The target is a DUF2384 domain-containing protein from Betaproteobacteria.

Target sequence: MAGPLQRIATIKEGVQARRLGELSTALARPQEWLLQLLGLPRTTINRKIRNDQMLTTDQSERVLGLARLIGQVAAIVQQSGDPAGFNAAAWVSDWIEKPNPALGNRRPAEFMDTLAGQEVLAGLLAQMQTGAYA

Starting minibinder sequence: MKREFTALEEQQIAFNKTIIEHQQKNIKELIKEIKENPENREELIKKLIKNIKSFIRFIKNIFNSDEDMLEALFQ

Modelled complex:
């Protein structure tokens, strides 16, 4: 099972462009949706997928940042009891497209194409956990 | 007769409702599994107790932080 140190090593080596298919499947979304969400250039990424090439470091960071948000939600559910049967990827996929009053009615999806935006969303998820910062 | 909740508090309520519904469902399913699997009953009861303790701790944390929010979660 991949740990935090393995994920850091993966960022430096790059994420295989082909792995985007796995993530889009987990989110129950088309691959084109994922590219637009993360601000990834469609023509370049499709070529990298065909040629089995790696994403750049900055592209890899944005992909792994989304995976970390999914993991954050999963961890919150696990802390409340039995996580079995909870689909954190599906929850994030639905949540990310809903206008959010805590974000001025912007969709969380609008924040995903930068690392700074992803950090805002990670902070929001942490604050949504009642009692975390009482 | 609830106080008005902020935008963040509304997100907290929605998220906590999702978690509560998930854990209630899992507890109900585990009780069913215990009834249907007498050979594994002792291990399943230990799991049930662990899950209920974690869930009770989760509920207590909400109550200690905001009594009005806890009331809203169970309407």
């Amino acid at each position: 099972m991949a740990g935090p140190l393995q994920r850091i090593a993966t960022i430096k080596e790059g994420v295989q462009a082909r792995r985007l298919g796995e993530l889009s499947t987990a989110l129950a979304r088309p691959q084109e949706w994922l590219l637009q969400l993360l601000g990834l250039p469609r023509t370049t990424i499709n070529r990298k997928i065909r040629n089995d090439q790696m994403l750049t470091t900055d592209q890899s960071e944005r992909v792994l940042g989304l995976a970390r948000l999914i993991g954050q939600v999963a961890a919150i559910v696990q802390q409340s009891g039995d996580p079995a049967g909870f689909n954190a990827a599906a929850w994030v996929s639905d949540w990310i497209e809903k206008p959010n009053p805590a974000l001025g009615n912007r969709r969380p999806a609008e924040f995903m194409d930068t690392l700074a935006g992803q950090e805002v969303l990670a902070g929001l998820l942490a604050q949504m956990q009642t009692g975390a910062y009482a | 007769m609830k106080r008005e909740f902020t935008a963040l508090e509304e997100q907290q309520i929605a998220f906590n409702k999702t978690i509560i519904e998930h854990q209630q469902k899992n507890i109900k399913e585990l009780i069913k599994e215990i009834k249907e699997n007498p050979e594994n009953r002792e291990e399943l009861i230990k799991k049930l107790i662990k899950n209920i303790k974690s869930f009770i701790r989760f509920i207590k944390n909400i109550f200690n932080s905001d009594e009005d929010m806890l009331e809203a979660l169970f309407q």

All structures and binding effects here are computed predictions, not measurements.

True or false: mutating the binder with F15Y and N51A weakens its binding.

Prediction: True, far weaker, with no reliable pose. F15, on the binder's first helix, packs against target V73, I76, W91 and M128, while N51, on the second, rests against target D82. A tyrosine hydroxyl may suit that hydrophobic patch poorly, though either mutation could be responsible. The starting design remains the running best.

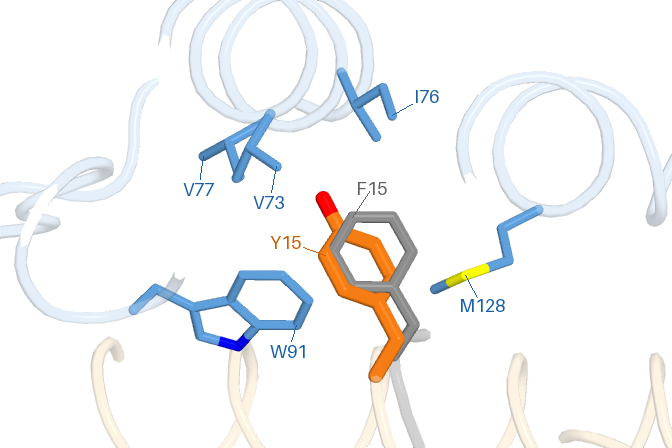
F15Y beside target V73, I76, W91 and M128, with the old side chain gray, the new one orange and target residues blue. Only one of the repeated predictions is pictured each time, with dashes for its possible hydrogen bonds; a bond that most other predictions lack is treated as absent in the text.

Do Q23T and N26L push affinity up or down?

Prediction: Sharply down, and the binder's placement becomes uncertain. Q23 hydrogen-bonds to target S80 and the D82 backbone, and N26 to the backbone of the target's loop at D82 and A84. Threonine may be too short, and leucine's side chain cannot hydrogen-bond.

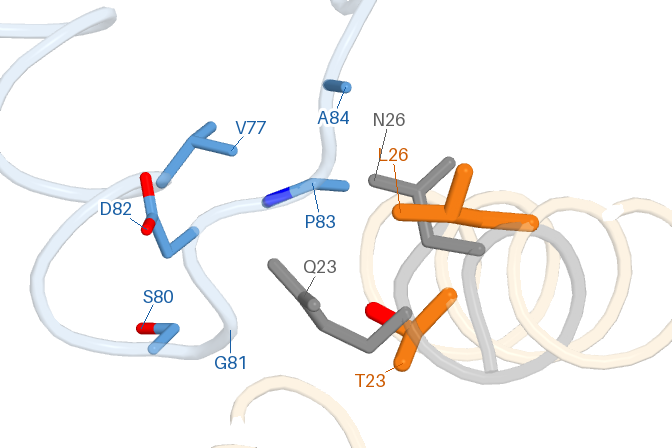
Q23T and N26L near target S80, G81, D82 and A84.

True or false: compared with the running best, L8D and F15M change binding very little.

Prediction: False; binding deteriorates greatly, and no convincing pose emerges. L8 packs against target Q127, so aspartate puts charge where there was nonpolar contact. Methionine keeps position 15 hydrophobic but may fill its patch less well than a ring.

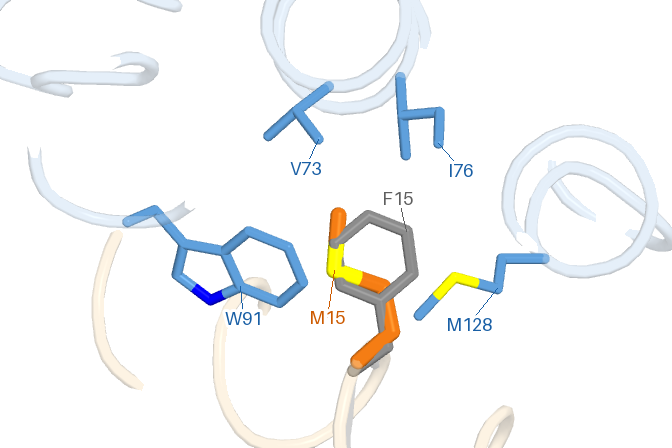
F15M beside target V73, I76, W91 and M128.

Does the Q11E, E29R variant bind more tightly than the running best?

Prediction: Yes, and it becomes the running best. E11 still packs against target N100 and M128, though without glutamine's hydrogen bond to N100. E29 made no lasting contact, and R29 only grazes target A84. Binder N26 gains packing against target D82, while binder K47 loses its salt bridge to that residue. These contacts do not readily explain the gain, though a positive charge near D82 may help.

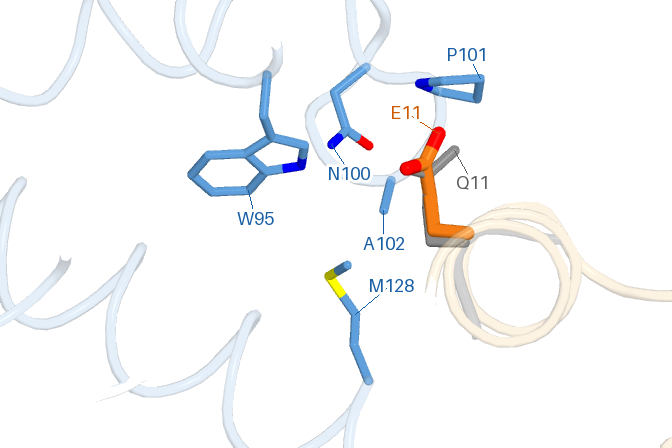
Q11E near target N100, P101 and M128.

Is the Q12L, Q23Y variant worth pursuing for binding?

Prediction: No, it binds far worse, with no dependable pose. Q12 hydrogen-bonds to the target's Q127 backbone and packs against M128; leucine cannot make that bond. Tyrosine may be too bulky for Q23's place against target S80, G81 and D82.

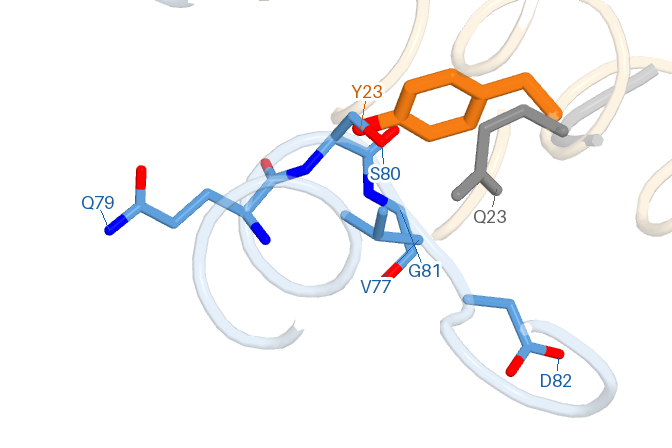
Q23Y, laid onto the earlier design's pose, near target S80, G81 and D82.

True or false: H22G with N26D makes a weaker binder.

Prediction: True, much weaker, and the pose is unresolved. H22 hydrogen-bonds to the target's D82 backbone and lies against G85 and F86. Glycine removes that side chain and may loosen the helix, while aspartate at 26 brings negative charge toward D82.

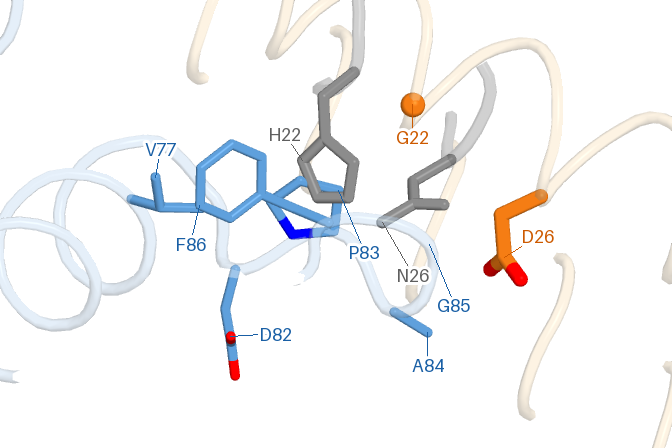
H22G and N26D near target D82, A84, G85 and F86.

Which way do N16M and Q23S move affinity?

Prediction: Far down, leaving no trustworthy pose. N16 only brushes target M128, so it has little contact to lose. Serine probably cannot span Q23's bonds to target S80 and D82, although methionine may also do harm.

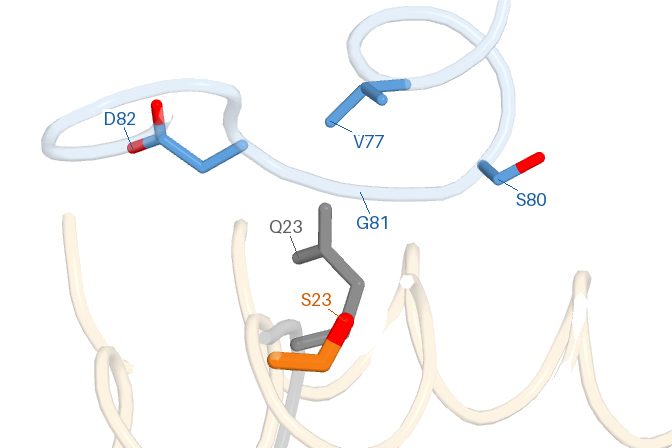
Q23S near target S80, G81 and D82.

True or false: Q23N with N26L leaves binding much as it is.

Prediction: False; it becomes far weaker. N23 still hydrogen-bonds to target S80 but loses glutamine's packing and its bond to the D82 backbone, suggesting that length matters. L26 packs against D82 without asparagine's backbone bonds. Binder N51 gains a bond to the D82 backbone, while binder H22 loses its packing against target G85.

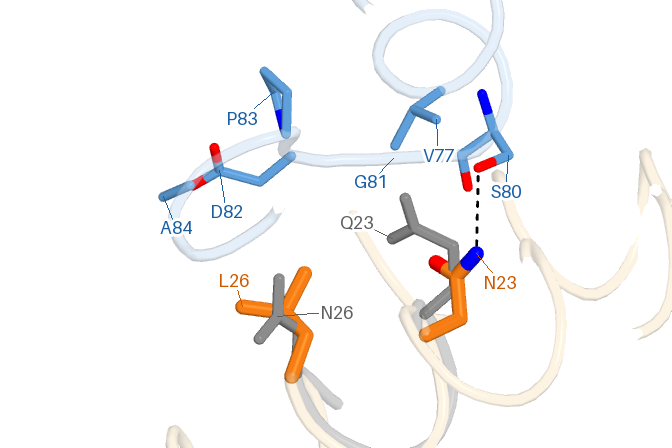
Q23N and N26L near target S80, G81, D82 and A84.

Does the N51T, S54A variant hold the target more tightly than the running best?

Prediction: Yes, and both mutations are carried forward. On the binder's second helix, N51 only skims target G81 and D82, whereas T51 packs against them. A54, like serine, lightly touches target Q79, S80 and G81. Threonine's methyl group may fit the loop more snugly, and alanine may steady the helix; their effects cannot be separated.

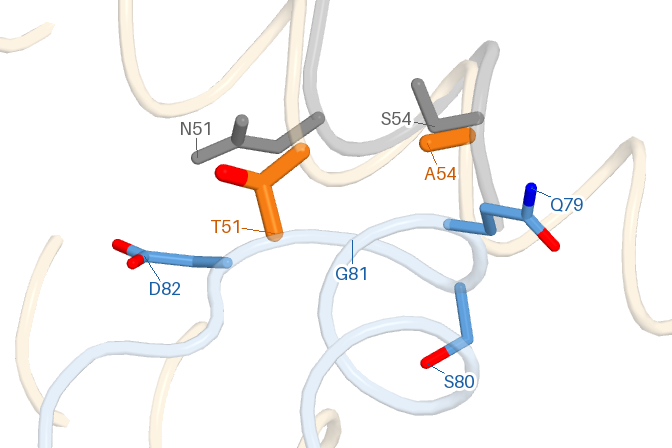
N51T and S54A near target Q79, S80, G81 and D82.

For binding, is E11V with Q23R worth pursuing?

Prediction: No, binding is much worse and the pose uncertain. In the current model, E11 hydrogen-bonds to target N100, which valine's side chain cannot do. Arginine might seem a good partner for target D82, but Q23 bonds to that residue's backbone, in a space arginine may overfill.

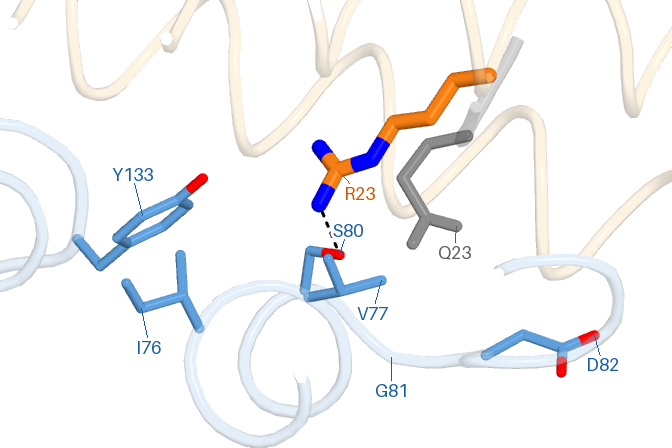
Q23R near target V77, S80, G81 and D82.

True or false: A7F and R29V weaken the binder's hold.

Prediction: True, by a large margin. F7 packs against target P101 and A102 just as alanine does, reaching no new partner. R29 forms a salt bridge with target D82 in the running best, whereas V29 makes no lasting contact. Losing that charge pair is a plausible cause, though the added bulk at 7 may contribute.

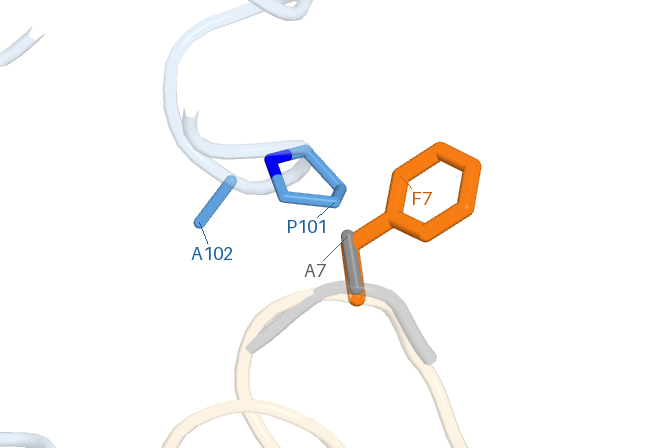
A7F beside target P101 and A102.

Would you expect F15E and N26Q to raise or lower affinity?

Prediction: They lower it greatly, and no reliable pose is found. Glutamate would bury a charge among the target's hydrophobic V73, I76, W91 and M128, which is usually costly. Glutamine keeps the amide at 26 but may overshoot the target's loop backbone.

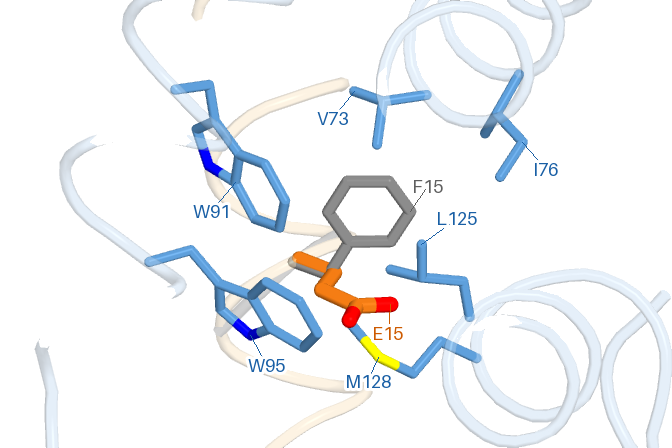
F15E, laid onto the earlier design's pose, near target V73, I76, W91 and M128.

True or false: Q23H and F55L make little difference to binding.

Prediction: False; binding weakens. H23 packs against target S80 and bonds to its backbone, but loses G81 and D82. The backbone at binder position 55 loses its hydrogen bond with S80. Binder N26 and T51 gain bonds to D82 and F58 reaches target G131, but H22, N26 and T51 each lose some loop packing. The rearrangement apparently does not compensate.

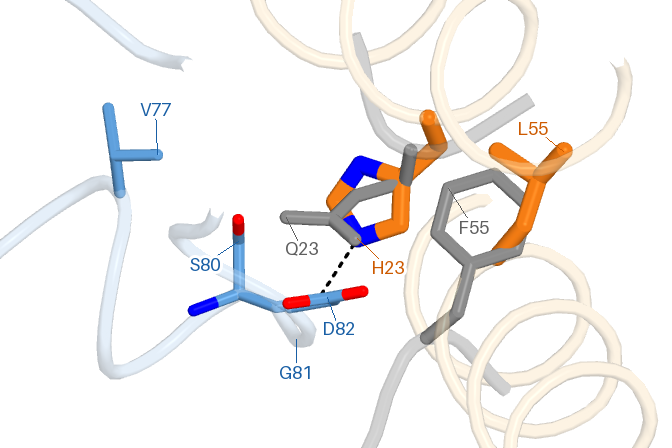
Q23H and F55L near target S80, G81 and D82.

Is the N26E, S65N variant a tighter binder than the running best?

Prediction: No, it is far weaker. E26 gives up asparagine's backbone bonds and sits close to target D82, where like charges probably repel. Binder Q23 loses its hold on target S80, and binder F15 on target V73. N65 merely grazes target T130 and G131, where serine had no lasting contact.

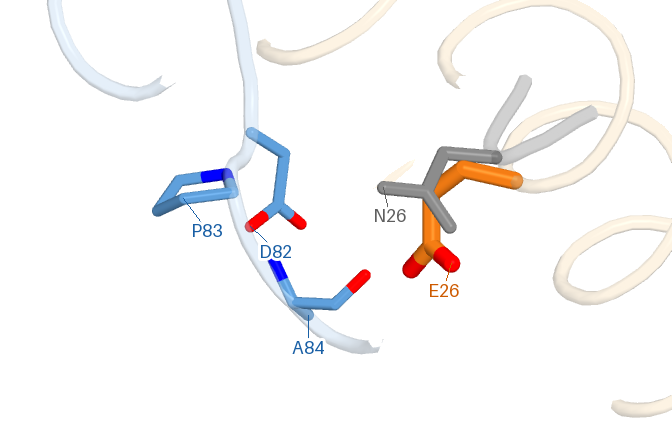
N26E near target D82, P83 and A84.

Does A7M with N61K deserve pursuing for binding?

Prediction: No, it binds worse. M7 keeps alanine's packing against target P101 but loses A102. K61 only brushes target G131 and A132, where N61 had no steady partner. Position 7 may prefer a small residue, though these modest shifts do not settle the cause.

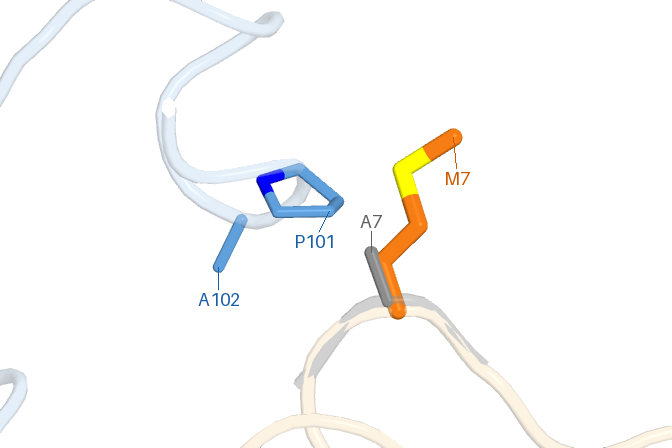
A7M beside target P101 and A102.

True or false: N26S and S65K reduce binding.

Prediction: False, binding strengthens, and both mutations are kept. S26 only lightly touches target D82 and A84, so asparagine's bonds there appear dispensable in this combination. K65 reaches target T130, packing against it and hydrogen-bonding to its backbone. Binder F58 gains contact with target G131, while binder A7 loses target A102. The new grip near T130 may explain the gain, but neither mutation is tested alone.

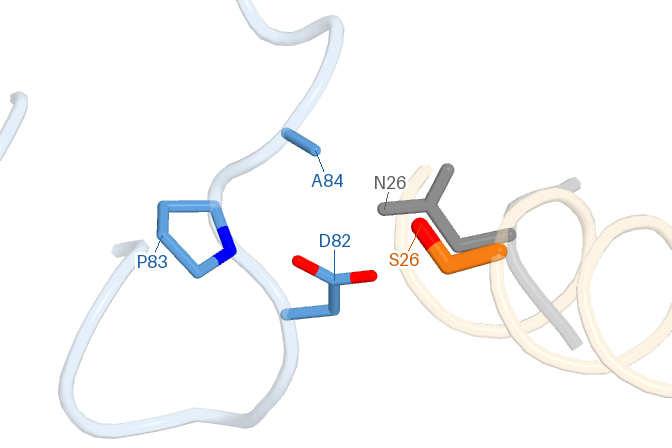
N26S near target D82, P83 and A84.

That step gives the best design overall, carrying Q11E, N26S, E29R, N51T, S54A and S65K. It is predicted to bind far better than the start, with a confidently modelled interface.

Final sequence: MKREFTALEEEQIAFNKTIIEHQQKSIKRLIKEIKENPENREELIKKLIKTIKAFIRFIKNIFNKDEDMLEALFQ

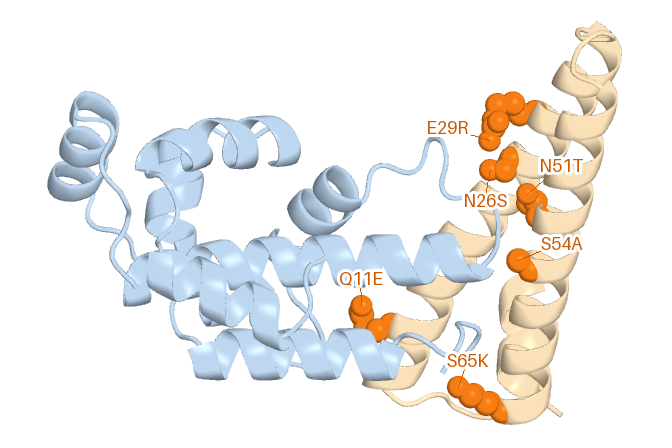
The final complex, with the target pale blue, the binder pale orange and side chains that differ from the start as orange spheres.

What does this target want from a binder? Since mutations come in pairs, preferences at single positions are inferences. The predictions favor phenylalanine at binder position 15, against target V73, I76, W91 and M128, and glutamine at 23, bonding to target S80 and the V77 and D82 backbone. Every variant replacing either fares worse.

Around the target's D82 loop, they favor histidine at 22, arginine at 29 for a salt bridge, and compact residues at 26, 51 and 54. Along the binder's first helix, they favor a small residue at 7, leucine at 8, and hydrogen-bonding side chains at 11 and 12, facing target N100 and Q127. Lysine at 65 joins binder N16, F58, N61, I62 and M69 in holding the target's T130–G131 stretch.

The predictions argue against polar or charged groups at 15, shorter or bulkier residues at 23, large side chains at 7, and acidic ones at 26, beside the target's D82.